The surface this binder covers is a largely greasy patch, brought together from a strand and loop near the start of the target chain, a middle stretch, and a loop near its end. Two neighboring tryptophans give it broad aromatic faces, while threonines and exposed backbone offer places for hydrogen bonds. The target is UPF0235 protein F2940_03195 from an Actinomycetota bacterium, and the binder is a nanobody. Every structure and every binding effect here is computed, not measured, so whether any design really binds is unknown.

Target sequence: MNDPHLWWEGTATGMNLFVRVVPGAKKSEIAAITAEYVRIRLHAQAVEGQANAELLRFIAQWCNVRKSAVSLVNGEHARLKKVAIDGLYCPPDTTMF
Starting nanobody: QVQLQESGGGLVQAGGSLRLSCAASGSLSSFVAMGWYRQAPGKQRELVAVIMGRLILYADSVKGRFTISRDNAKNTVYLQMDSLRPEDTAVYYCNAIDRRRPEVQYWGQGTQVTVSS

This is the structural model for those sequences.
Amino acid sequence: MNDPHLWWEGTATGMNLFVRVVPGAKKSEIAAITAEYVRIRLHAQAVEGQANAELLRFIAQWCNVRKSAVSLVNGEHARLKKVAIDGLYCPPDTTMF
Amino acid sequence: QVQLQESGGGLVQAGGSLRLSCAASGSLSSFVAMGWYRQAPGKQRELVAVIMGRLILYADSVKGRFTISRDNAKNTVYLQMDSLRPEDTAVYYCNAIDRRRPEVQYWGQGTQVTVSS
């Protein structure tokens, strides 16, 4: 069963984000927030380890949390990724987008 | 106990309009987000619209036709549905996410919307 999800969800230890990535950008930035996911452009080559590392770094910066609080739950090889953020229970303010 | 109660469903002809209401048993400030989902027979439940603070998002299938809004004084969230189509026929559910425990979600009982051609 594939129930649609909101672009984020709460967990007992924090939250998860659902992210679609576009590598090869001039800078890492949030491109859009849709009902189901955040689209993020990454300043990284489309090389799995580099793109994933930049994604986690960018999310930590965006959410103002330590890099160690941000981890990839699944989607290592996919455009749609699930990212956990420990200790942050609601998304940051998105009014700037 | 948080309770959500939907109302405003019914039978309407294609091209018509309906306004759904979702009354919460307490202040809307206790929720980080509220929204509407729908489920047609034989299909999976799908997101329709969500309001989270000033952020409002819609499913692509309803964008431009449906409007979510809230009235904090009445502890009520609305879904204005215009230009209705037979494919909008579904049970519509109100949903809220607890602010203090966002892994906790609340659901209403659902209200039927039937759009005839």

Numbers run sequentially along each chain, so they differ from standard antibody numbering. In the starting model, the binder's V32 (CDR1), M52 (CDR2), I97 and P102 (both CDR3) all meet target W8. V32 also touches C90, M52 touches P91, and P102 touches Y89. In CDR2, V50 rests on L6, L55 on W7, R54 on T95, and L57 on I33, T34 and A35. Framework L47 reaches A35, and E103 in CDR3 lies against T11. This design is the first reference; each mutant is compared with the reference of its moment.

What happens when L57, in CDR2, is reshaped by L57I?
Result: L57I is computed to be neutral, and the reference stays. Both side chains lie against target I33, T34 and A35. Leucine and isoleucine are equally greasy and similar in size, which probably explains the tie.

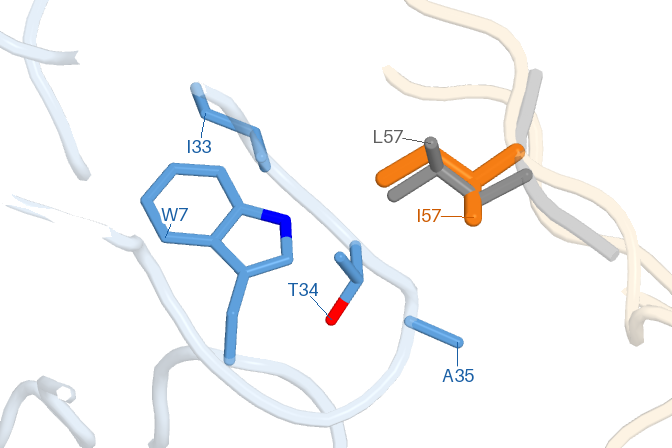
Close-up of L57I, with the old side chain gray, the new one orange and target residues W7, I33, T34 and A35 blue. Each close-up shows one of several predicted models, with close polar atoms joined by dashes; some don't hold up in repeat predictions, and the text doesn't count them.

R54 sits in CDR2 beside target T95. What does the shorter, uncharged threonine of R54T do?
Result: The predicted effect is close to nil, so the reference is kept. T54 has only a marginal contact with T95, while framework Y37 now meets target P4. The arginine's reach and charge seem to matter little here.

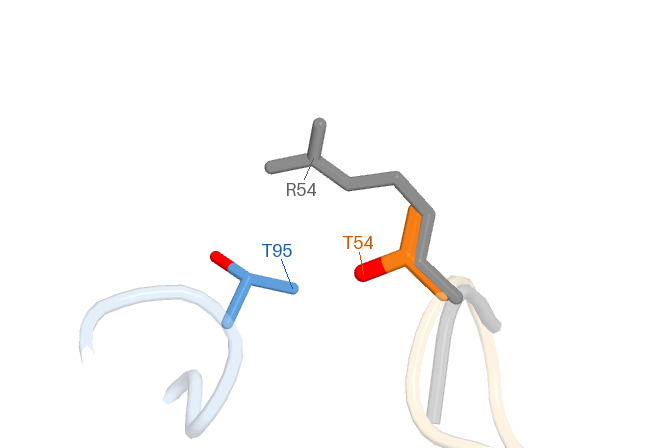
Close-up of R54T beside target T95.

Could a large aromatic ring replace I97, the CDR3 residue against target W8, as in I97W?
Result: I97W is expected to reduce affinity, and the reference stands. I97 rests on W8, but the mutant's model gives W97 no reliable placement. The bulk of tryptophan may be too much for this spot.

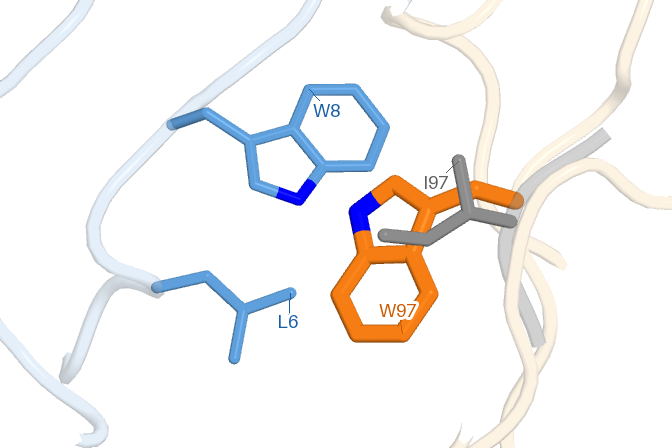
Close-up of I97W near target L6 and W8.

P102, in CDR3, touches target W8 and Y89. How does the edit P102Q fare?
Result: P102Q is predicted to destabilize the complex strongly, and it is not carried forward. The contacts of Q102 cannot be read with confidence. Glutamine is longer than proline, so crowding is a plausible cause.

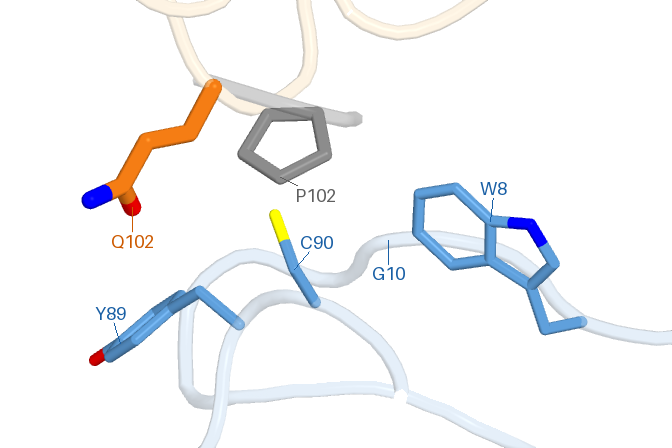
Close-up of P102Q, the mutant laid onto the reference's pose, with target W8, G10, Y89 and C90.

S30, in CDR1, has no steady contact with the target. What does a long, positive side chain bring in S30R?
Result: Affinity is predicted to stay about the same, and the reference is unchanged. R30 finds no steady partner either, which fits the flat outcome. Nearby V32 loses its contact with target C90, at no clear computed cost.

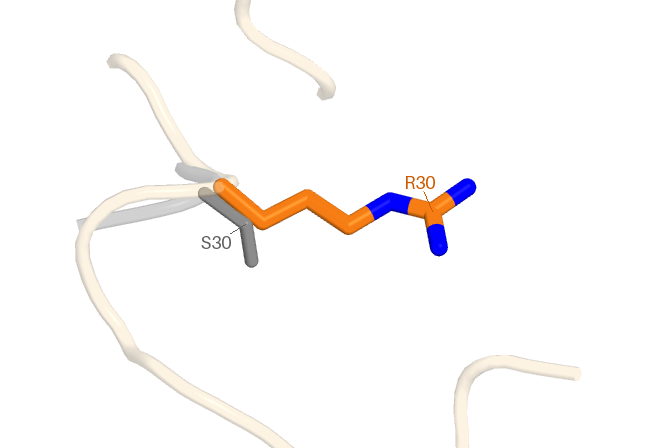
Close-up of S30R, where no target residue is close enough to be drawn.

And if P102 becomes an aromatic residue, through P102Y?
Result: The predicted effect is strongly negative, so P102 remains in the reference. Proline's contacts with target W8 and Y89 give way to an uncertain placement for Y102. Like glutamine, tyrosine is larger than proline, again suggesting limited room.

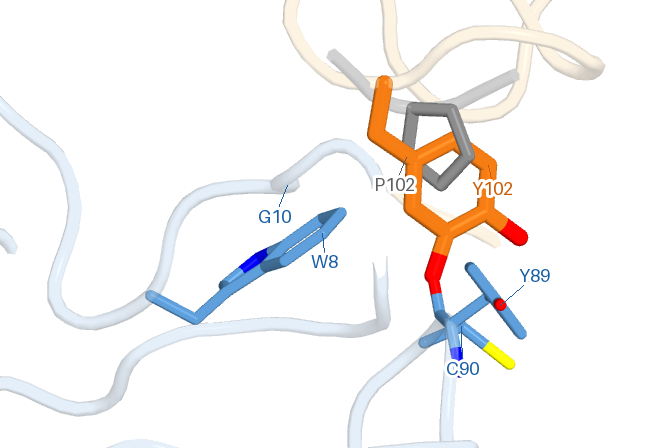
Close-up of P102Y with target W8, G10, Y89 and C90.

Two arginines change together in R54H + R99F: R54 meets target T95, and R99, in CDR3, only grazes C90. What is the combined effect?
Result: The pair is computed to be highly unfavorable, and neither edit is kept. Neither H54 nor F99 has a trustworthy position. R54T alone is neutral, so losing R54 need not be harmful, but H54 and F99 are never tested apart and the blame stays open.

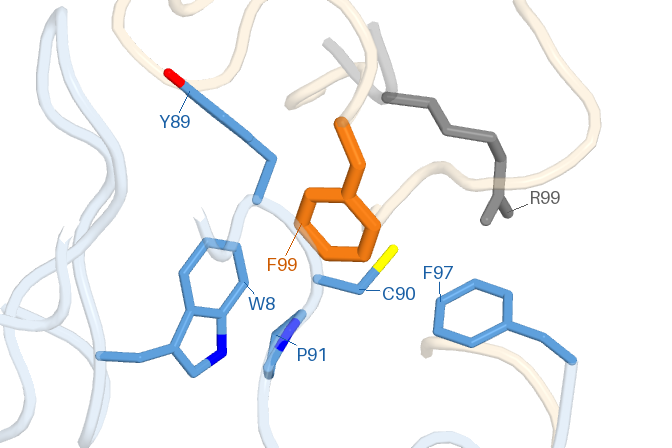
Close-up of R99F from the paired mutant, with target W8, Y89, C90, P91 and F97.

What if both CDR3 residues that touch target W8 change at once, in I97P + P102Y?
Result: This mutant is expected to reduce affinity sharply, and the reference holds. Both new side chains lack a dependable pose. P102Y is already strongly unfavorable alone, so the pair does not show whether I97P adds any harm.

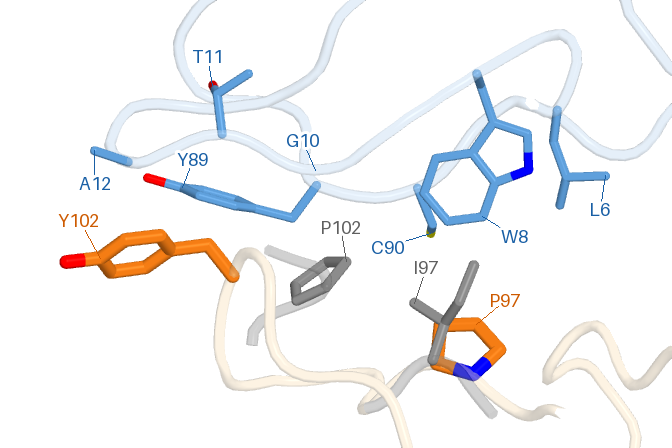
Close-up of I97P and P102Y with target L6, W8, G10, T11, A12, Y89 and C90.

L55, in CDR2, lies against target W7. Does a charged side chain suit the place, as in L55R?
Result: L55R is predicted to destabilize the complex, so L55 stays. The leucine's greasy contact with W7 is not replaced by any confident contact from R55. Putting a positive charge in a greasy setting may be the cost.

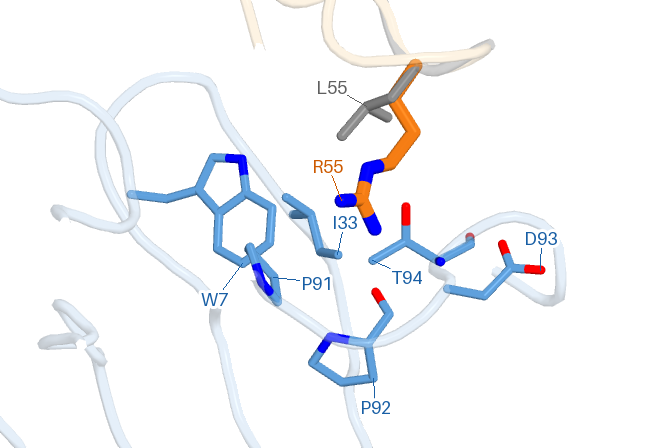
Close-up of L55R, the mutant laid onto the reference's pose, with target W7, I33, P91, P92, D93 and T94.

What follows when L55 becomes polar but uncharged while its CDR2 neighbor Y58, which just reaches target A35, becomes proline: L55Q + Y58P?
Result: The pair is expected to enhance affinity, and both edits enter the new reference. Q55 trades the contact with W7 for a hydrogen bond to T94, and P58 still only grazes A35. Y37 gains P4, while V32 loses C90, R54 loses T95 and I97 loses W8. The new hydrogen bond may help, but the two edits are not separated.

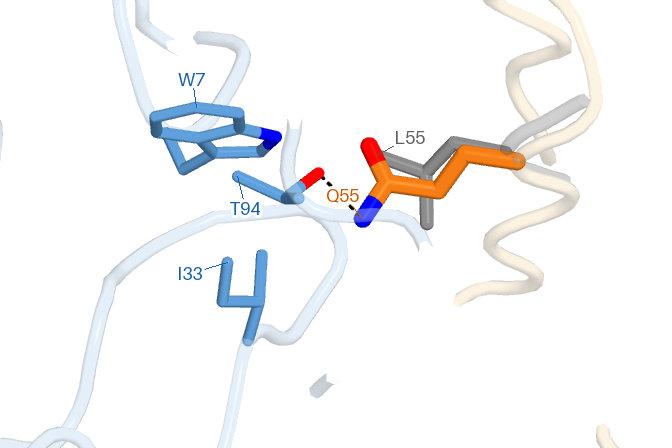
Close-up of L55Q with target W7, I33 and T94.

In the updated reference, V50 rests on target L6 and L57 on I33, T34 and A35. What does V50F + L57K do to these CDR2 contacts?
Result: The predicted effect is strongly negative, and the reference is retained. Neither F50 nor K57 is placed with confidence. A charged lysine in a greasy contact is one likely problem, and the larger phenylalanine could be another; the pair cannot tell them apart.

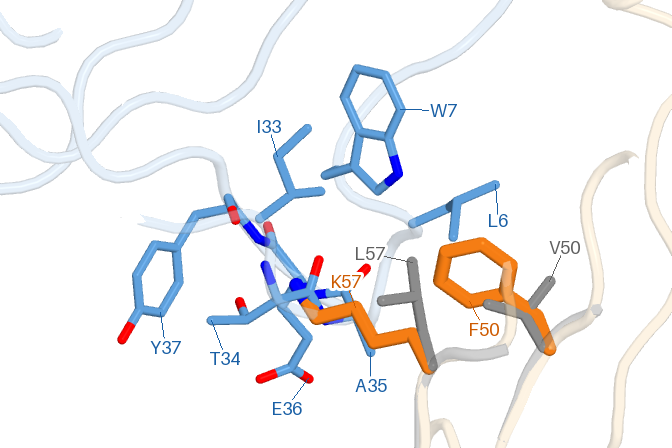
Close-up of V50F and L57K, the mutant laid onto the reference's pose, with target L6, W7, I33, T34, A35, E36 and Y37.

P102 now touches only target W8. How does a small polar residue perform there, in P102T?
Result: P102T is computed to be favorable and joins the reference. T102 keeps the contact with W8 and adds a hydrogen bond to the backbone of Y89. L47 also gains L6, and I97 regains W8. Threonine probably succeeds by being both compact and polar.

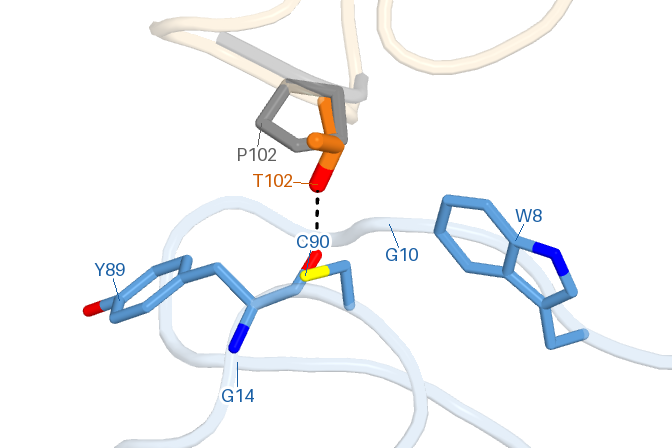
Close-up of P102T with target W8, G10, G14, Y89 and C90.

V32, in CDR1, touches target W8. What does one more carbon do, in V32I?
Result: V32I is predicted to stabilize the complex, so I32 is carried forward. It stays on W8 and also reaches C90. The slightly larger greasy side chain likely covers more of this greasy surface.

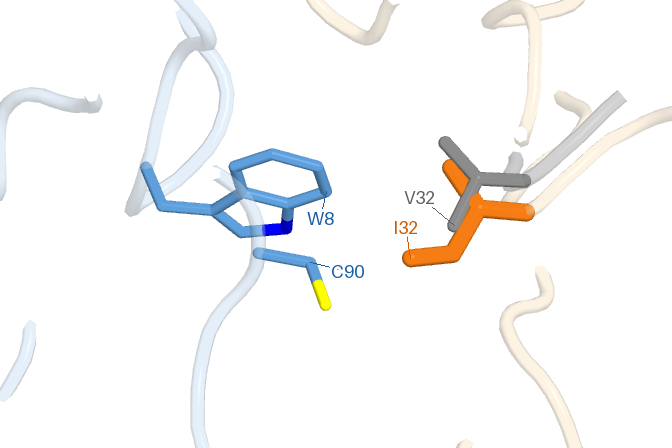
Close-up of V32I with target W8 and C90.

T102 now holds both W8 and the hydrogen bond to Y89's backbone. Can a longer, negatively charged side chain take its place, in T102E?
Result: T102E is expected to reduce affinity severely, and T102 stays. No contact of E102 can be trusted. Its extra length, its charge or both may be unwelcome.

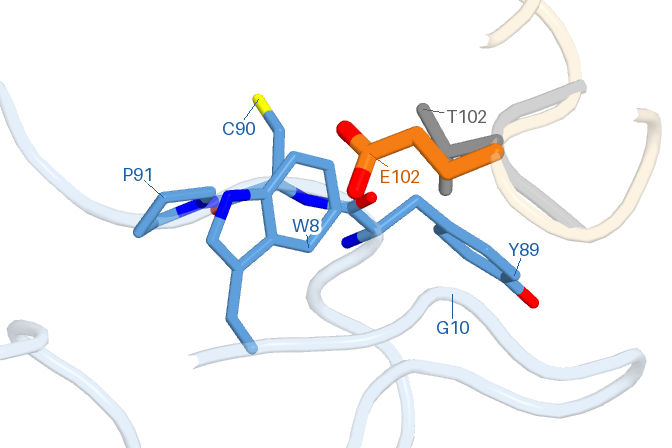
Close-up of T102E, the mutant laid onto the reference's pose, with target W8, G10, Y89, C90 and P91.

Next door in CDR3, E103 lies against target T11. What does reversing its charge do, in E103K?
Result: E103K is computed to be neutral, and the reference does not change. K103 keeps T11 and adds A12. The sign of the charge appears to matter little here.

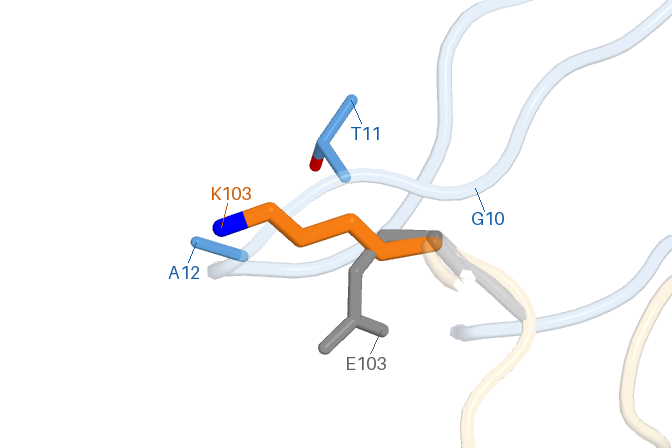
Close-up of E103K with target G10, T11 and A12.

What if E103 keeps its charge but becomes shorter, in E103D?
Result: Little change in affinity is predicted, so E103 remains. D103 still touches T11, though I97 loses W8. The shared contact with T11 may account for the similar outcome.

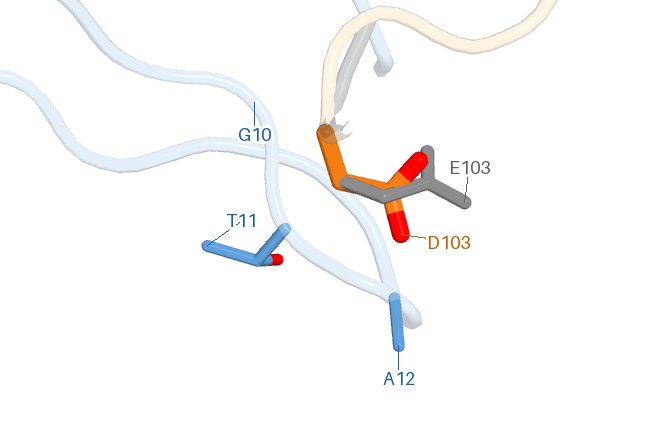
Close-up of E103D with target G10, T11 and A12.

P58 sits at the edge of the CDR2 contact, just reaching target A35. What does P58L do?
Result: P58L is predicted to destabilize the complex strongly, and P58 is kept. L58 has no steady contact, and M52 loses P91. These small contact changes do not fully explain so large an effect.

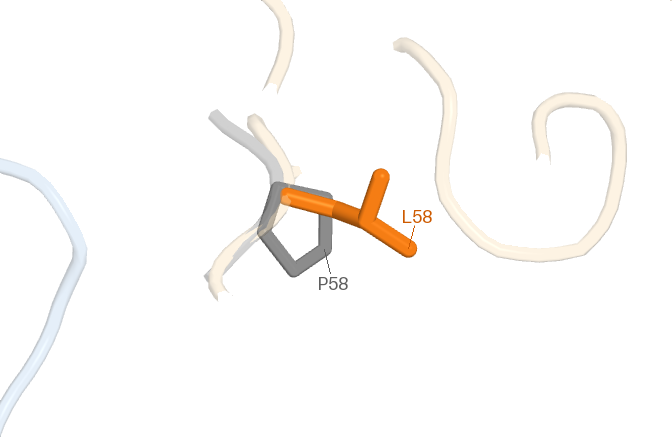
Close-up of P58L, where no target residue is close enough to be drawn.

How does the CDR3 pair T102P + E103Y behave, with T102 on W8 and Y89's backbone and E103 on T11?
Result: The pair is computed to be highly unfavorable, and neither edit is adopted. P102 keeps W8 but loses the hydrogen bond, while Y103 touches G10 and T11. I32 gains P91 and M52 gains W7, so the contacts alone do not explain the size of the drop. Losing the hydrogen bond may contribute, but Y103 is not tested alone.

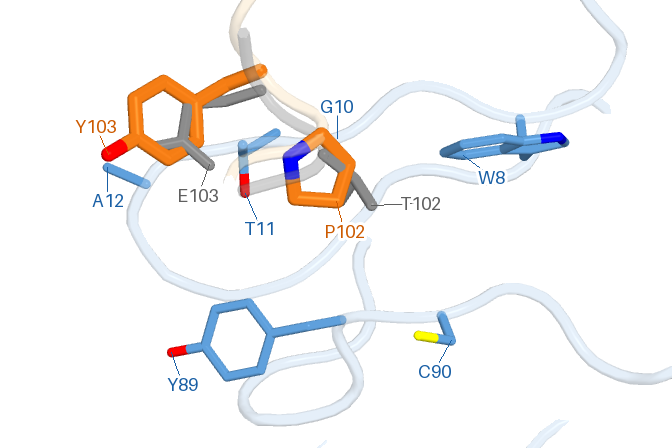
Close-up of T102P and E103Y with target W8, G10, T11, A12, Y89 and C90.

The best design overall is therefore the reference carrying V32I, L55Q, Y58P and P102T, predicted to bind far more strongly than the start.

Final nanobody: QVQLQESGGGLVQAGGSLRLSCAASGSLSSFIAMGWYRQAPGKQRELVAVIMGRQILPADSVKGRFTISRDNAKNTVYLQMDSLRPEDTAVYYCNAIDRRRTEVQYWGQGTQVTVSS

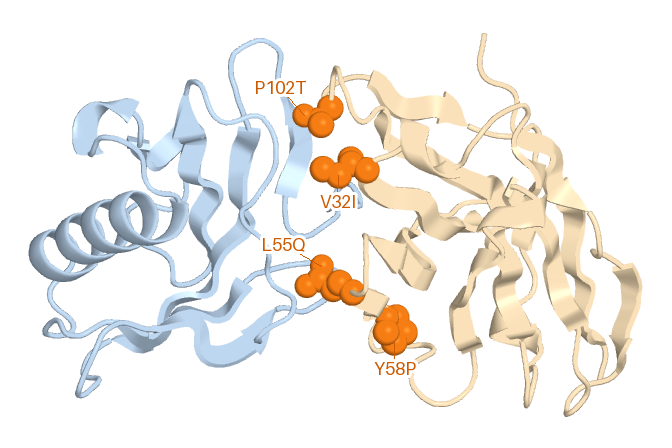
The whole final complex, target pale blue and binder pale orange, with the side chains that differ from the start as orange spheres.

What does this target want from a binder? The predictions favor greasy side chains around W8: isoleucine at 32, M52, and I97 rather than tryptophan. They favor a compact residue at 102, best as threonine, which meets W8 and hydrogen-bonds to Y89's backbone; glutamine, tyrosine and glutamate all fare badly there. At 57, leucine or isoleucine suits I33, T34 and A35, while lysine is doubtful, having been tried only alongside V50F. V50 rests on L6 and is best left alone on present evidence. At 55, arginine is unfavorable, whereas glutamine, bonded to T94, does well together with P58. Proline at 58 is worth keeping over leucine, though its own share of the gain is unknown. Positions 30, 54 and 103 tolerate some changes, but tolerance of one edit does not promise tolerance of all.